Mutations in an antibody Fv designed against a Bacteroidota HTH LytTR-type domain-containing protein

Target, the HTH LytTR-type domain-containing protein from Bacteroidota (possibly one domain of it), whose residues carry no prefix: MTTDLALEYIRGRACELCYGKEYTIRFRHFVLQPHESRMIDGHNQFFILVEPYCLIRVESATAIFDLSEDKANELEYEHRGTIVLLNQSVFLNHARFIQVIPKICTPCP

Starting Fv, with heavy (H:) and light (L:) chains each numbered sequentially: VH: EVKLVESGGGLVKPGGSLKLSCTASGITFNKYYMSWVRQIPEKRLEWVASINRDGHAYYPDSVKGRFTISRDNVRNILYLQMSSLRSEDTALYYCARDLILDYWGQGTLVTVSS VL: DIVMTQAAFSNPVTLGTSASISCRSTKSVMDSNGDNYLYWYLQKPGQSPQLLIYQASNRFSGVPDRFSSSGSGTDFTLRISRVEAEDVGVYYCAQLYQLPLTFGGGTKLEIK

The two are predicted to dock like this:
Amino acid sequence: MTTDLALEYIRGRACELCYGKEYTIRFRHFVLQPHESRMIDGHNQFFILVEPYCLIRVESATAIFDLSEDKANELEYEHRGTIVLLNQSVFLNHARFIQVIPKICTPCP
Amino acid sequence: EVKLVESGGGLVKPGGSLKLSCTASGITFNKYYMSWVRQIPEKRLEWVASINRDGHAYYPDSVKGRFTISRDNVRNILYLQMSSLRSEDTALYYCARDLILDYWGQGTLVTVSS
Amino acid sequence: DIVMTQAAFSNPVTLGTSASISCRSTKSVMDSNGDNYLYWYLQKPGQSPQLLIYQASNRFSGVPDRFSSSGSGTDFTLRISRVEAEDVGVYYCAQLYQLPLTFGGGTKLEIK
């Protein structure tokens, strides 16, 4: 997902999740050594994968992003809860996210 | 309240197999990774397996190829199929919620002995 | 694999005094954003482990404020102020930075 599309998506998604306009966004960048796996704690918030690199797998309990699969349905950008990053390449690699942190759950007008 | 209850432990000969079960209640089971962790008689904790909702599983090298984690999201049951058991697999096996292991069951004892 | 190291015993403590438990990892468990993926668990006698501290410094739900944790990268310390009889047990650190997840050998807290 491009950064511009992600920002638009977040505004709509925050309304769906009862965040309203009471949330903070932060840009996050992870650097991964070859074949390295990492964990992200995404509880009580969500992460949107942006500008994805090749050979990065992003997985949470309920969502997967993996371009190396021949399955079109593994292209989920929104991740929540415990998240696992995997660098599937033999090179240094990157994963970039927009982190969305709610302040208060309020209904959207 | 979160409640995790393991079962299926017992005495097994080396090379044998066992299937452990964990019944979960008080959670939305399919929203979490689920994990098995074992406690070896020398009191060391060792992570054994984790699985996401869709069946993607992770294992350490010590059990990879011998153990299979699986889940039934309709019945809220986590499984661990153990095969080619060795004496060093003797441990108390815990079911735990998520990869952060925030809730644990009481454990079920597996003894591998001649 | 990241190896986690703890001393097997803390010095026995008098009720109401402070205790400290150390944990060291062979590799930094701090990510590129500065978050430390170091977790503390307590196993009381006859019980299963319970989560005390997540991400190096945050108390899990229901954990008293006399438990605190500090450290960064490879060196971490759990502190228990005003030790109570219910604090007896084995304290494990764990790194949840990368797979495989790994635990320290545990440190037994004893009351004088």

All structures and outcomes described here were computed, and no affinity was measured.

1. The first candidate carried L:L99->G in CDR-L3, where the leucine's backbone hydrogen-bonded to target S37. The modelled interface deteriorated sharply, and no reliable binding pose emerged. Glycine can form the same backbone bond, but its flexibility may have unsettled the loop that presented it. The starting design remained the current lead.

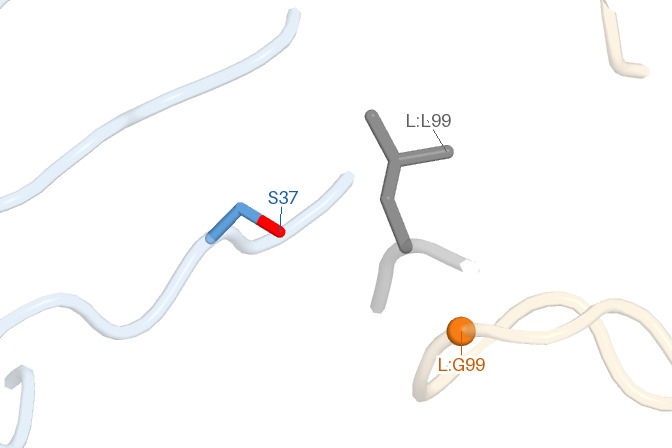
L:L99->G beside target S37, with the old side chain in gray, the new one in orange and target residues in blue. Each close-up shows one of several predicted models, with close polar atoms joined by dashes; the text counts only contacts that most of the models share.

2. L:N33->D in CDR-L1 was paired with L:L96->M in CDR-L3. The asparagine had packed against target R28, and the leucine against M39. The pair was computed to be favorable and became the current lead. L:D33 kept the packing and added a salt bridge to R28, as did nearby L:D31, while L:M96 only grazed M39. Charge pairing with the arginine was the likelier source of the gain, although neither mutation was tested alone.

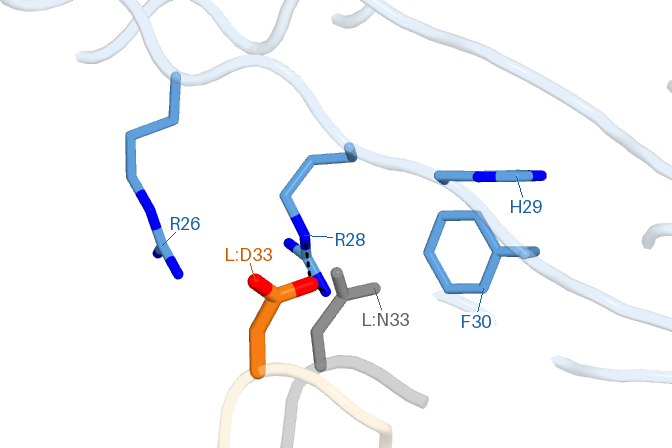
L:N33->D with target R26, R28, H29 and F30.

3. The next candidate combined H:Y33->Q, L:D33->E, L:Y39->F and L:M96->F. H:Y33, in CDR-H1, had hydrogen-bonded to target E59 and lain against E59, S60, A61 and T82. L:D33 had paired with R28, while L:Y39 and L:M96 had brushed D41 and M39, respectively. The modelled interaction got much weaker, with no dependable pose, and the set was dropped. Losing the broad tyrosine ring was a plausible cause, but the other mutations could have contributed.

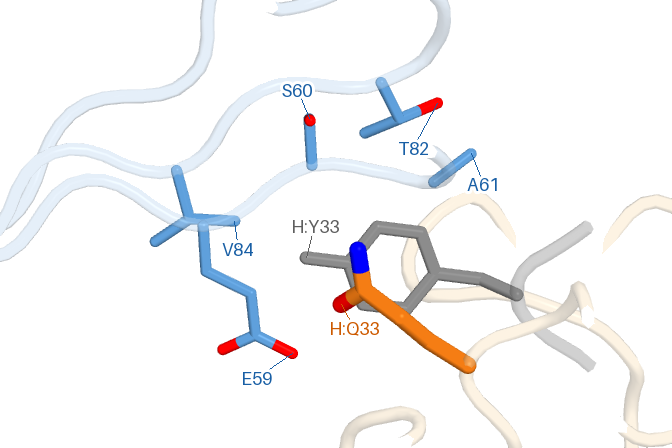
H:Y33->Q with target E59, S60, A61, T82 and V84.

4. L:Y37->F, L:Y54->R, L:M96->I and L:Y97->D were made together. L:Y37 in CDR-L1 had packed on target I40 and hydrogen-bonded to the D41 backbone. L:Y97 in CDR-L3 had packed on R38 and hydrogen-bonded to it and to the M39 backbone. Framework L:Y54 and L:M96 had lightly touched D41 and M39. The combination was expected to reduce affinity greatly and was discarded. No convincing pose remained to inspect, but removing one tyrosine's hydroxyl and the other's ring may have loosened the hold on this target strand.

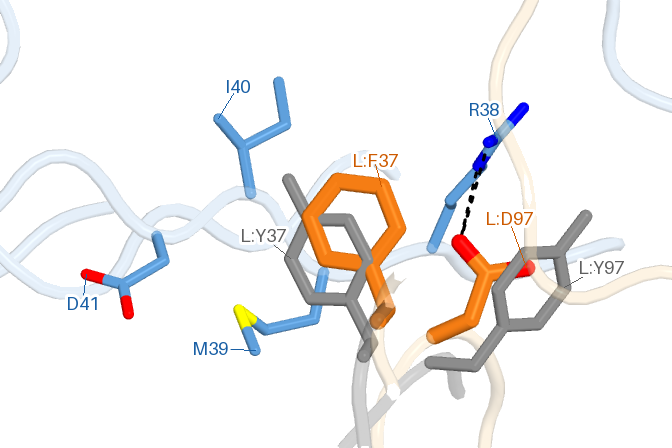
L:Y97->D and L:Y37->F with target R38, M39, I40 and D41.

5. H:K31->E reversed a charge in CDR-H1, where the lysine had only skimmed target A61 and T62. The modelled interface improved, and this candidate became the current lead. The glutamate was just as peripheral, although H:H56 gained packing against E59. Direct contacts did not explain the gain, which may have reflected longer-range electrostatics.

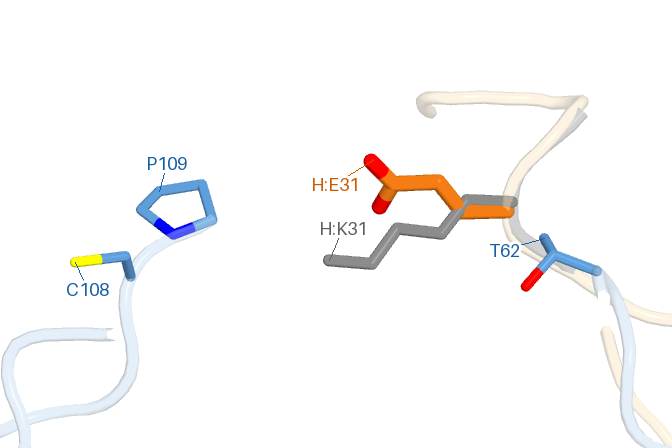
H:K31->E with target T62, C108 and P109.

6. In CDR-H2, H:N52->V replaced an asparagine that hydrogen-bonded to the target S60 backbone and packed on A61. The mutation was computed to be unfavorable and was not kept. Valine packed on E59, and H:Y33 and H:D54 picked up contacts, but H:R53 lost its backbone bond to A61 and H:H56 lost its hold on R57 and E59. The amide, whose hydrogen bond valine cannot supply, probably helped align this loop with the target.

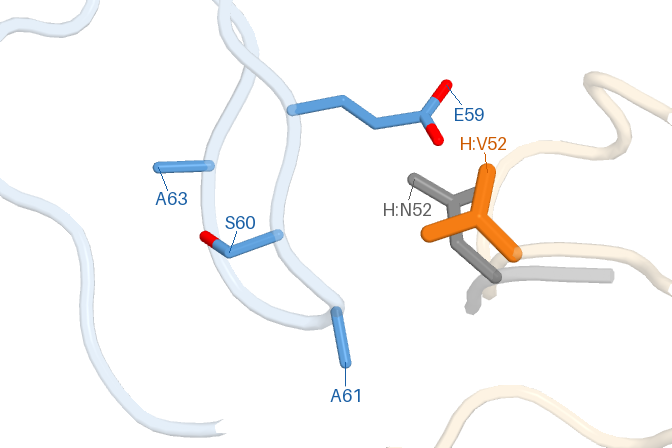
H:N52->V with target E59, S60, A61 and A63.

7. H:D98->Y altered a CDR-H3 aspartate that hydrogen-bonded to target H43 and T82. Predicted affinity fell steeply, the complex could not be modelled with confidence, and the aspartate stayed. A bulky ring probably could neither fit the space nor reproduce the bonds of a compact carboxylate.

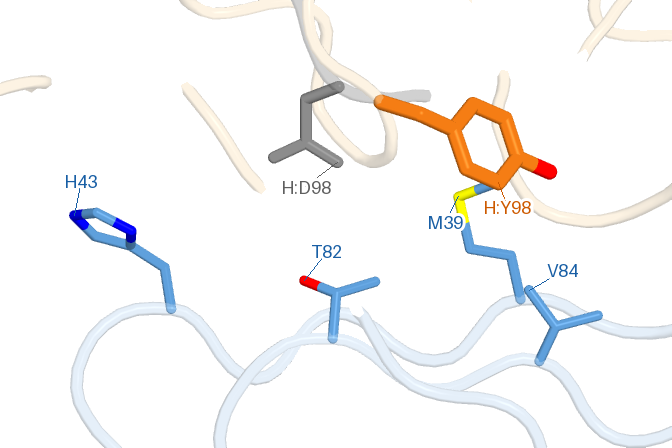
H:D98->Y with target M39, H43, T82 and V84.

8. H:Y33->G was joined by L:L101->F in CDR-L3. The tyrosine had covered target E59 through A61 and T82, hydrogen-bonding to E59, and the leucine had rested on M39. The pair proved strongly unfavorable in the computation, gave no credible pose and was set aside. Glycine would have emptied the space the ring filled, while phenylalanine may have crowded M39; the two effects could not be separated.

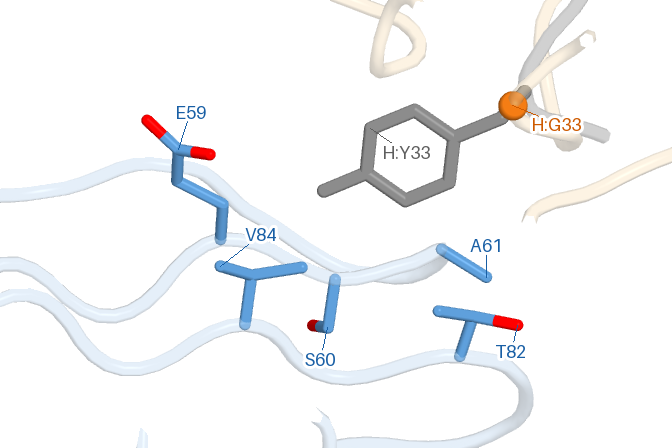
H:Y33->G with target E59, S60, A61, T82 and V84.

9. H:E31->L put a hydrophobic side chain where glutamate had made glancing contact with target A61 and T62. The modelled interaction got weaker, so glutamate was retained. Leucine touched the same residues just as faintly. Since glutamate had now outperformed both lysine and leucine, its negative charge may have been useful in itself, though the contacts did not show why.

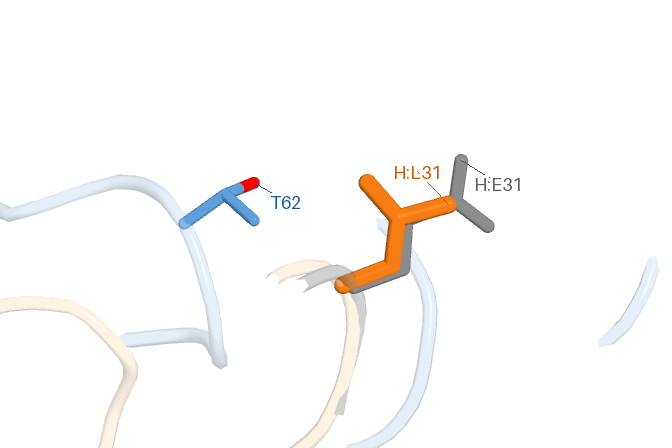
H:E31->L beside target T62.

10. This candidate introduced H:T28->A, H:D54->L, H:H56->S and H:L99->M. H:T28 had no lasting target contact. In CDR-H2, H:D54 had grazed A61 and T62, and H:H56 had hydrogen-bonded to R57 and packed on E59 and I64. H:L99 in CDR-H3 had packed on M39 and T82. The set was expected to enhance affinity and became the current lead.

H:L54 now lay against T62, A63 and I64, and H:S56 hydrogen-bonded to both R57 and E59. H:M99 kept the leucine's partners, and H:A28 remained away from the target. Elsewhere, L:L99 gained packing on S37, while H:R53 lost a bond to the T62 backbone. Leucine on a largely nonpolar patch and a small hydroxyl beside charged residues offered a reasonable explanation, but no single mutation could be credited.

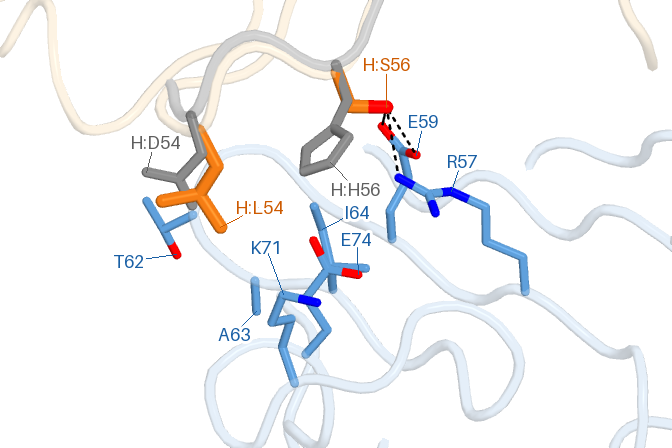
H:H56->S and H:D54->L with target R57, E59, T62, A63, I64, K71 and E74.

11. H:N52->V was tried again in the altered CDR-H2, where asparagine still bonded to the target S60 backbone and packed on A61. The modelled interface deteriorated, and the current lead stood. Valine packed on E59 and A61. H:Y33 shifted toward V84 and the E59 backbone, giving up its former E59 bond and its packing on E59 and A61. A loss in both settings suggested that nonpolar contact was a poor substitute for the amide's hydrogen bond.

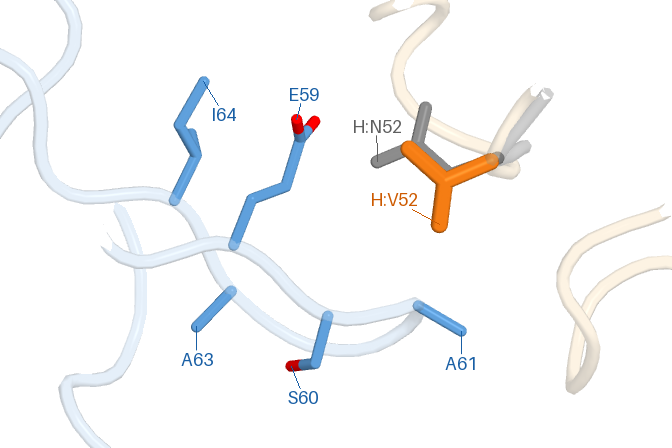
H:N52->V with target E59, S60, A61, A63 and I64.

12. H:N52->L, H:L54->S, H:S56->E and H:D98->S came next. H:N52 had bonded to the target S60 backbone, H:L54 had covered T62 through I64, H:S56 had bonded to R57 and E59, and H:D98 to H43 and T82. A large drop in affinity was predicted, with no trustworthy pose, and none of the mutations was kept. Several anchors were probably disturbed at once, and the new glutamate may also have been repelled by E59.

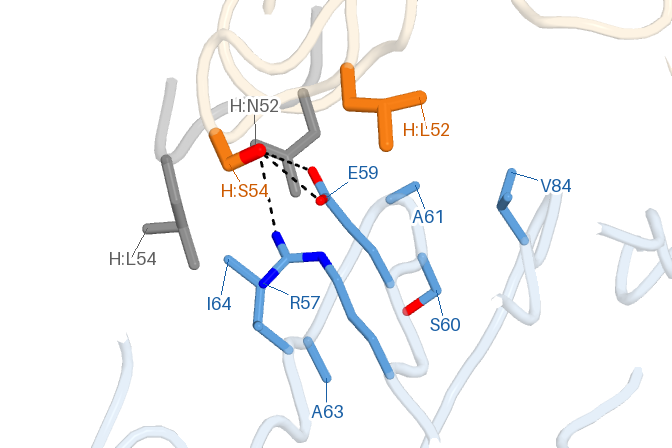
H:L54->S and H:N52->L with target R57, E59, S60, A61, A63, I64 and V84.

13. H:Y58->K and H:I100->V were combined with L:Y39->H and L:Y54->R. H:Y58 in CDR-H2 had hydrogen-bonded to target E59 and packed on E59, V84 and L86. H:I100 in CDR-H3 had packed on H43, and both light-chain tyrosines had just reached D41. The modelled interaction was essentially unchanged, and the current lead was kept.

H:K58 formed a salt bridge with E59 but sat near the like-charged R57. L:R54 paired with D41 and both bonded to and packed on H43. Meanwhile, H:V100 only brushed H43 and T82, L:H39 made no stable contact, and H:Y33 stopped packing on E59. The new charge pairs may have been offset by repulsion and lost packing.

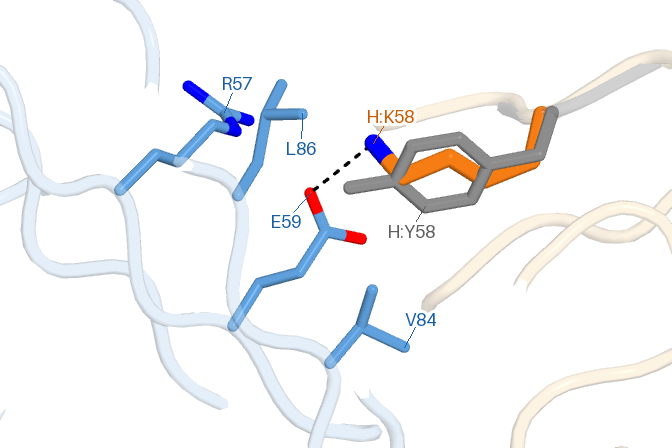
H:Y58->K with target R57, E59, V84 and L86.

14. H:Y32->M replaced a CDR-H1 tyrosine in marginal contact with target A61. The mutation was computed to be neutral and was not carried forward. Methionine made the same faint contact, suggesting that this ring contributed little to recognition.

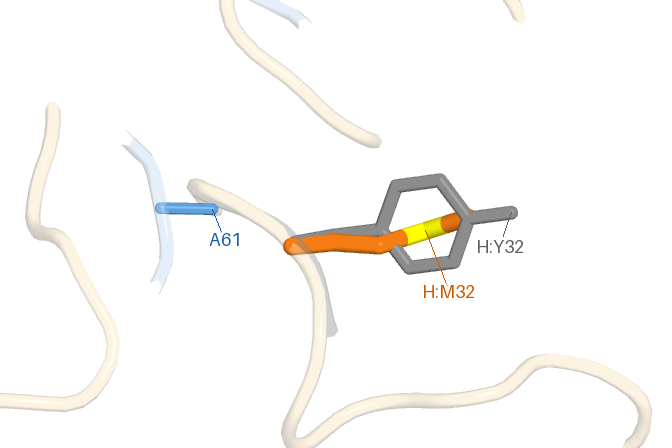
H:Y32->M beside target A61.

15. H:S56->Y accompanied three returns to starting residues: H:L54->D, H:M99->L and L:M96->L. H:S56 had bonded to target R57 and E59, H:L54 had packed on T62 through I64, H:M99 had packed on M39 and T82, and L:M96 had grazed M39. The candidate was expected to reduce affinity and was not adopted.

H:Y56 packed on R57, E59 and I64 and hydrogen-bonded to E74, both restored leucines packed on M39, and H:R53 regained its T62 backbone bond. However, H:D54 made little contact, H:D98 lost its bond to H43, and L:L99 no longer packed on S37. These losses, with that of the serine's bonds, apparently outweighed the added contacts.

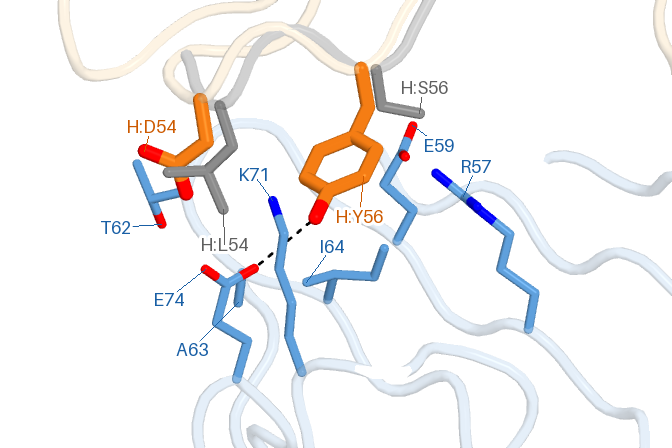
H:S56->Y and H:L54->D with target R57, E59, T62, A63, I64, K71 and E74.

16. L:Y54->H changed the framework tyrosine that lightly touched target D41. Predicted affinity held level, leaving the current lead in place. Histidine made no persistent contact, so the tyrosine's slight touch was probably dispensable.

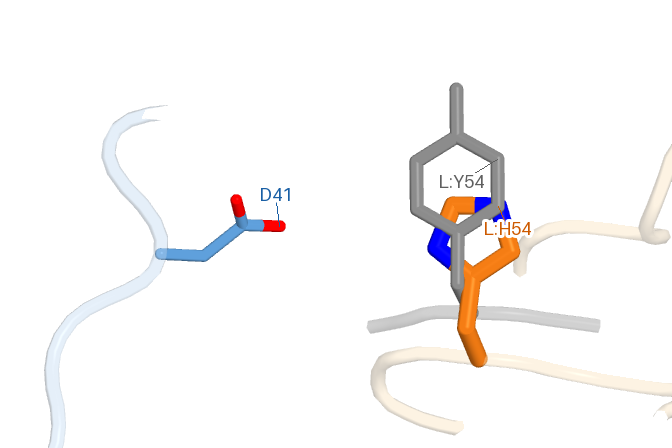
L:Y54->H beside target D41.

17. H:Y32->H was paired with H:R53->G. The tyrosine had skimmed target A61, while the CDR-H2 arginine had packed on T62 and formed a backbone-to-backbone hydrogen bond with A61. The modelled interface neither improved nor deteriorated appreciably, and the pair was not retained. H:H32 still grazed A61, and H:G53 preserved the backbone bond. Position H:53 therefore seemed to contribute mainly through its main chain.

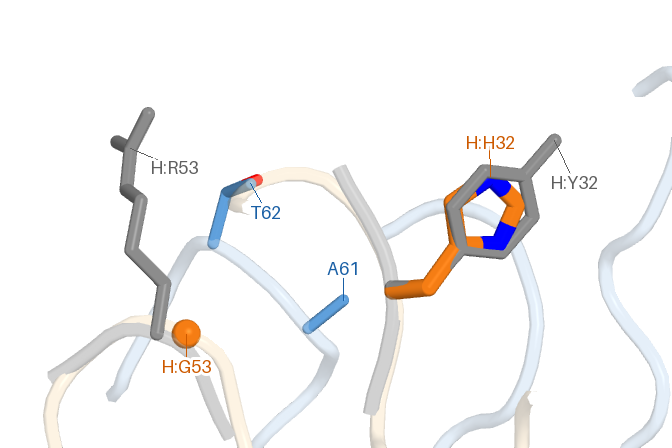
H:R53->G and H:Y32->H with target A61 and T62.

18. H:Y32->R, H:Y33->N, L:D35->E and L:Y97->D were applied together. H:Y32 had brushed target A61, and L:D35 in CDR-L1 had no regular partner. H:Y33 had bonded to E59 and covered E59 through A61 and T82, while L:Y97 had packed on R38 and made backbone bonds with R38 and M39. The modelled interaction got far weaker, no pose could be assigned reliably, and the candidate was dropped. Replacing both well-packed tyrosines with short polar residues was the most likely cause.

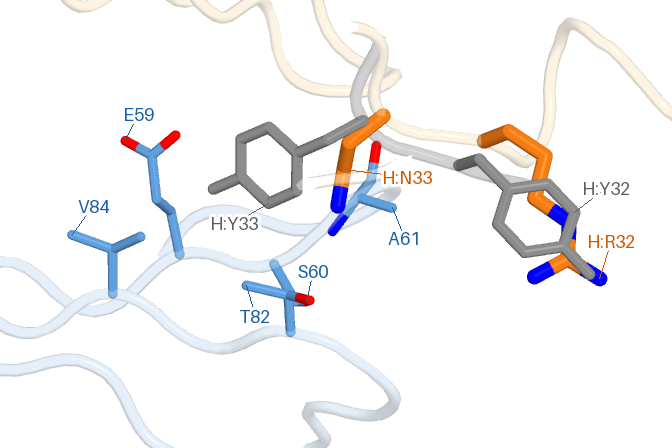
H:Y33->N and H:Y32->R with target E59, S60, A61, T82 and V84, the variant overlaid on the earlier design's pose.

Candidate 10 was the best design overall, with a confidently modelled interface computed to be far more favorable than the starting one. It carried H:T28->A, H:K31->E, H:D54->L, H:H56->S, H:L99->M, L:N33->D and L:L96->M.

Final Fv sequence: VH: EVKLVESGGGLVKPGGSLKLSCTASGIAFNEYYMSWVRQIPEKRLEWVASINRLGSAYYPDSVKGRFTISRDNVRNILYLQMSSLRSEDTALYYCARDMILDYWGQGTLVTVSS VL: DIVMTQAAFSNPVTLGTSASISCRSTKSVMDSDGDNYLYWYLQKPGQSPQLLIYQASNRFSGVPDRFSSSGSGTDFTLRISRVEAEDVGVYYCAQMYQLPLTFGGGTKLEIK

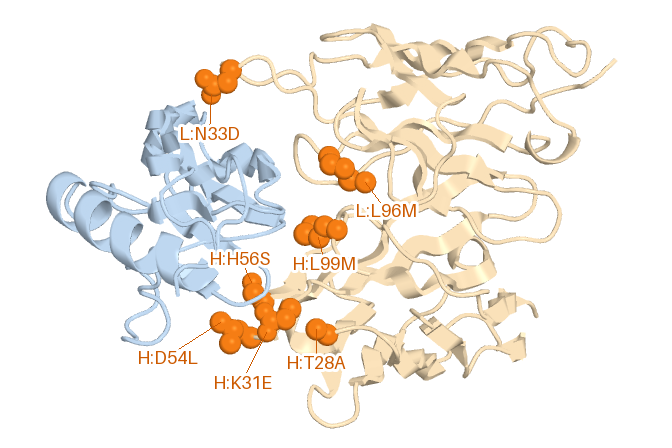
The final complex, with the target in pale blue, the binder in pale orange and side chains that differ from the start as orange spheres.

Along target R57 through I64, the predictions favored an aromatic ring at H:33, a hydrogen-bonding amide at H:52, a hydrophobic residue at H:54 and a small hydroxyl at H:56, with H:Y58 also engaging E59. The choices at H:54 and H:56 were supported only in combination. At the edge of this region, H:31 did best as glutamate. Target H43 and T82 were best met by the compact carboxylate of H:D98, with nonpolar H:M99 and H:I100 packing alongside.

In the light chain, the favored models placed acidic L:D31 and L:D33 against the target's R26 and R28 patch, and basic L:K27 against E36. L:Y37, L:Y97, L:L99 and L:L101 held the S37 through D41 strand by packing and backbone hydrogen bonds. H:32, L:54 and the side chain of H:53 appeared tolerant of change.

The predictions argued against glycine at L:99, tyrosine at H:98, valine at H:52, and lysine or leucine at H:31. Every candidate that replaced H:Y33 or L:Y97 also fared much worse, though always alongside other mutations, so the predictions favored leaving both rings in place.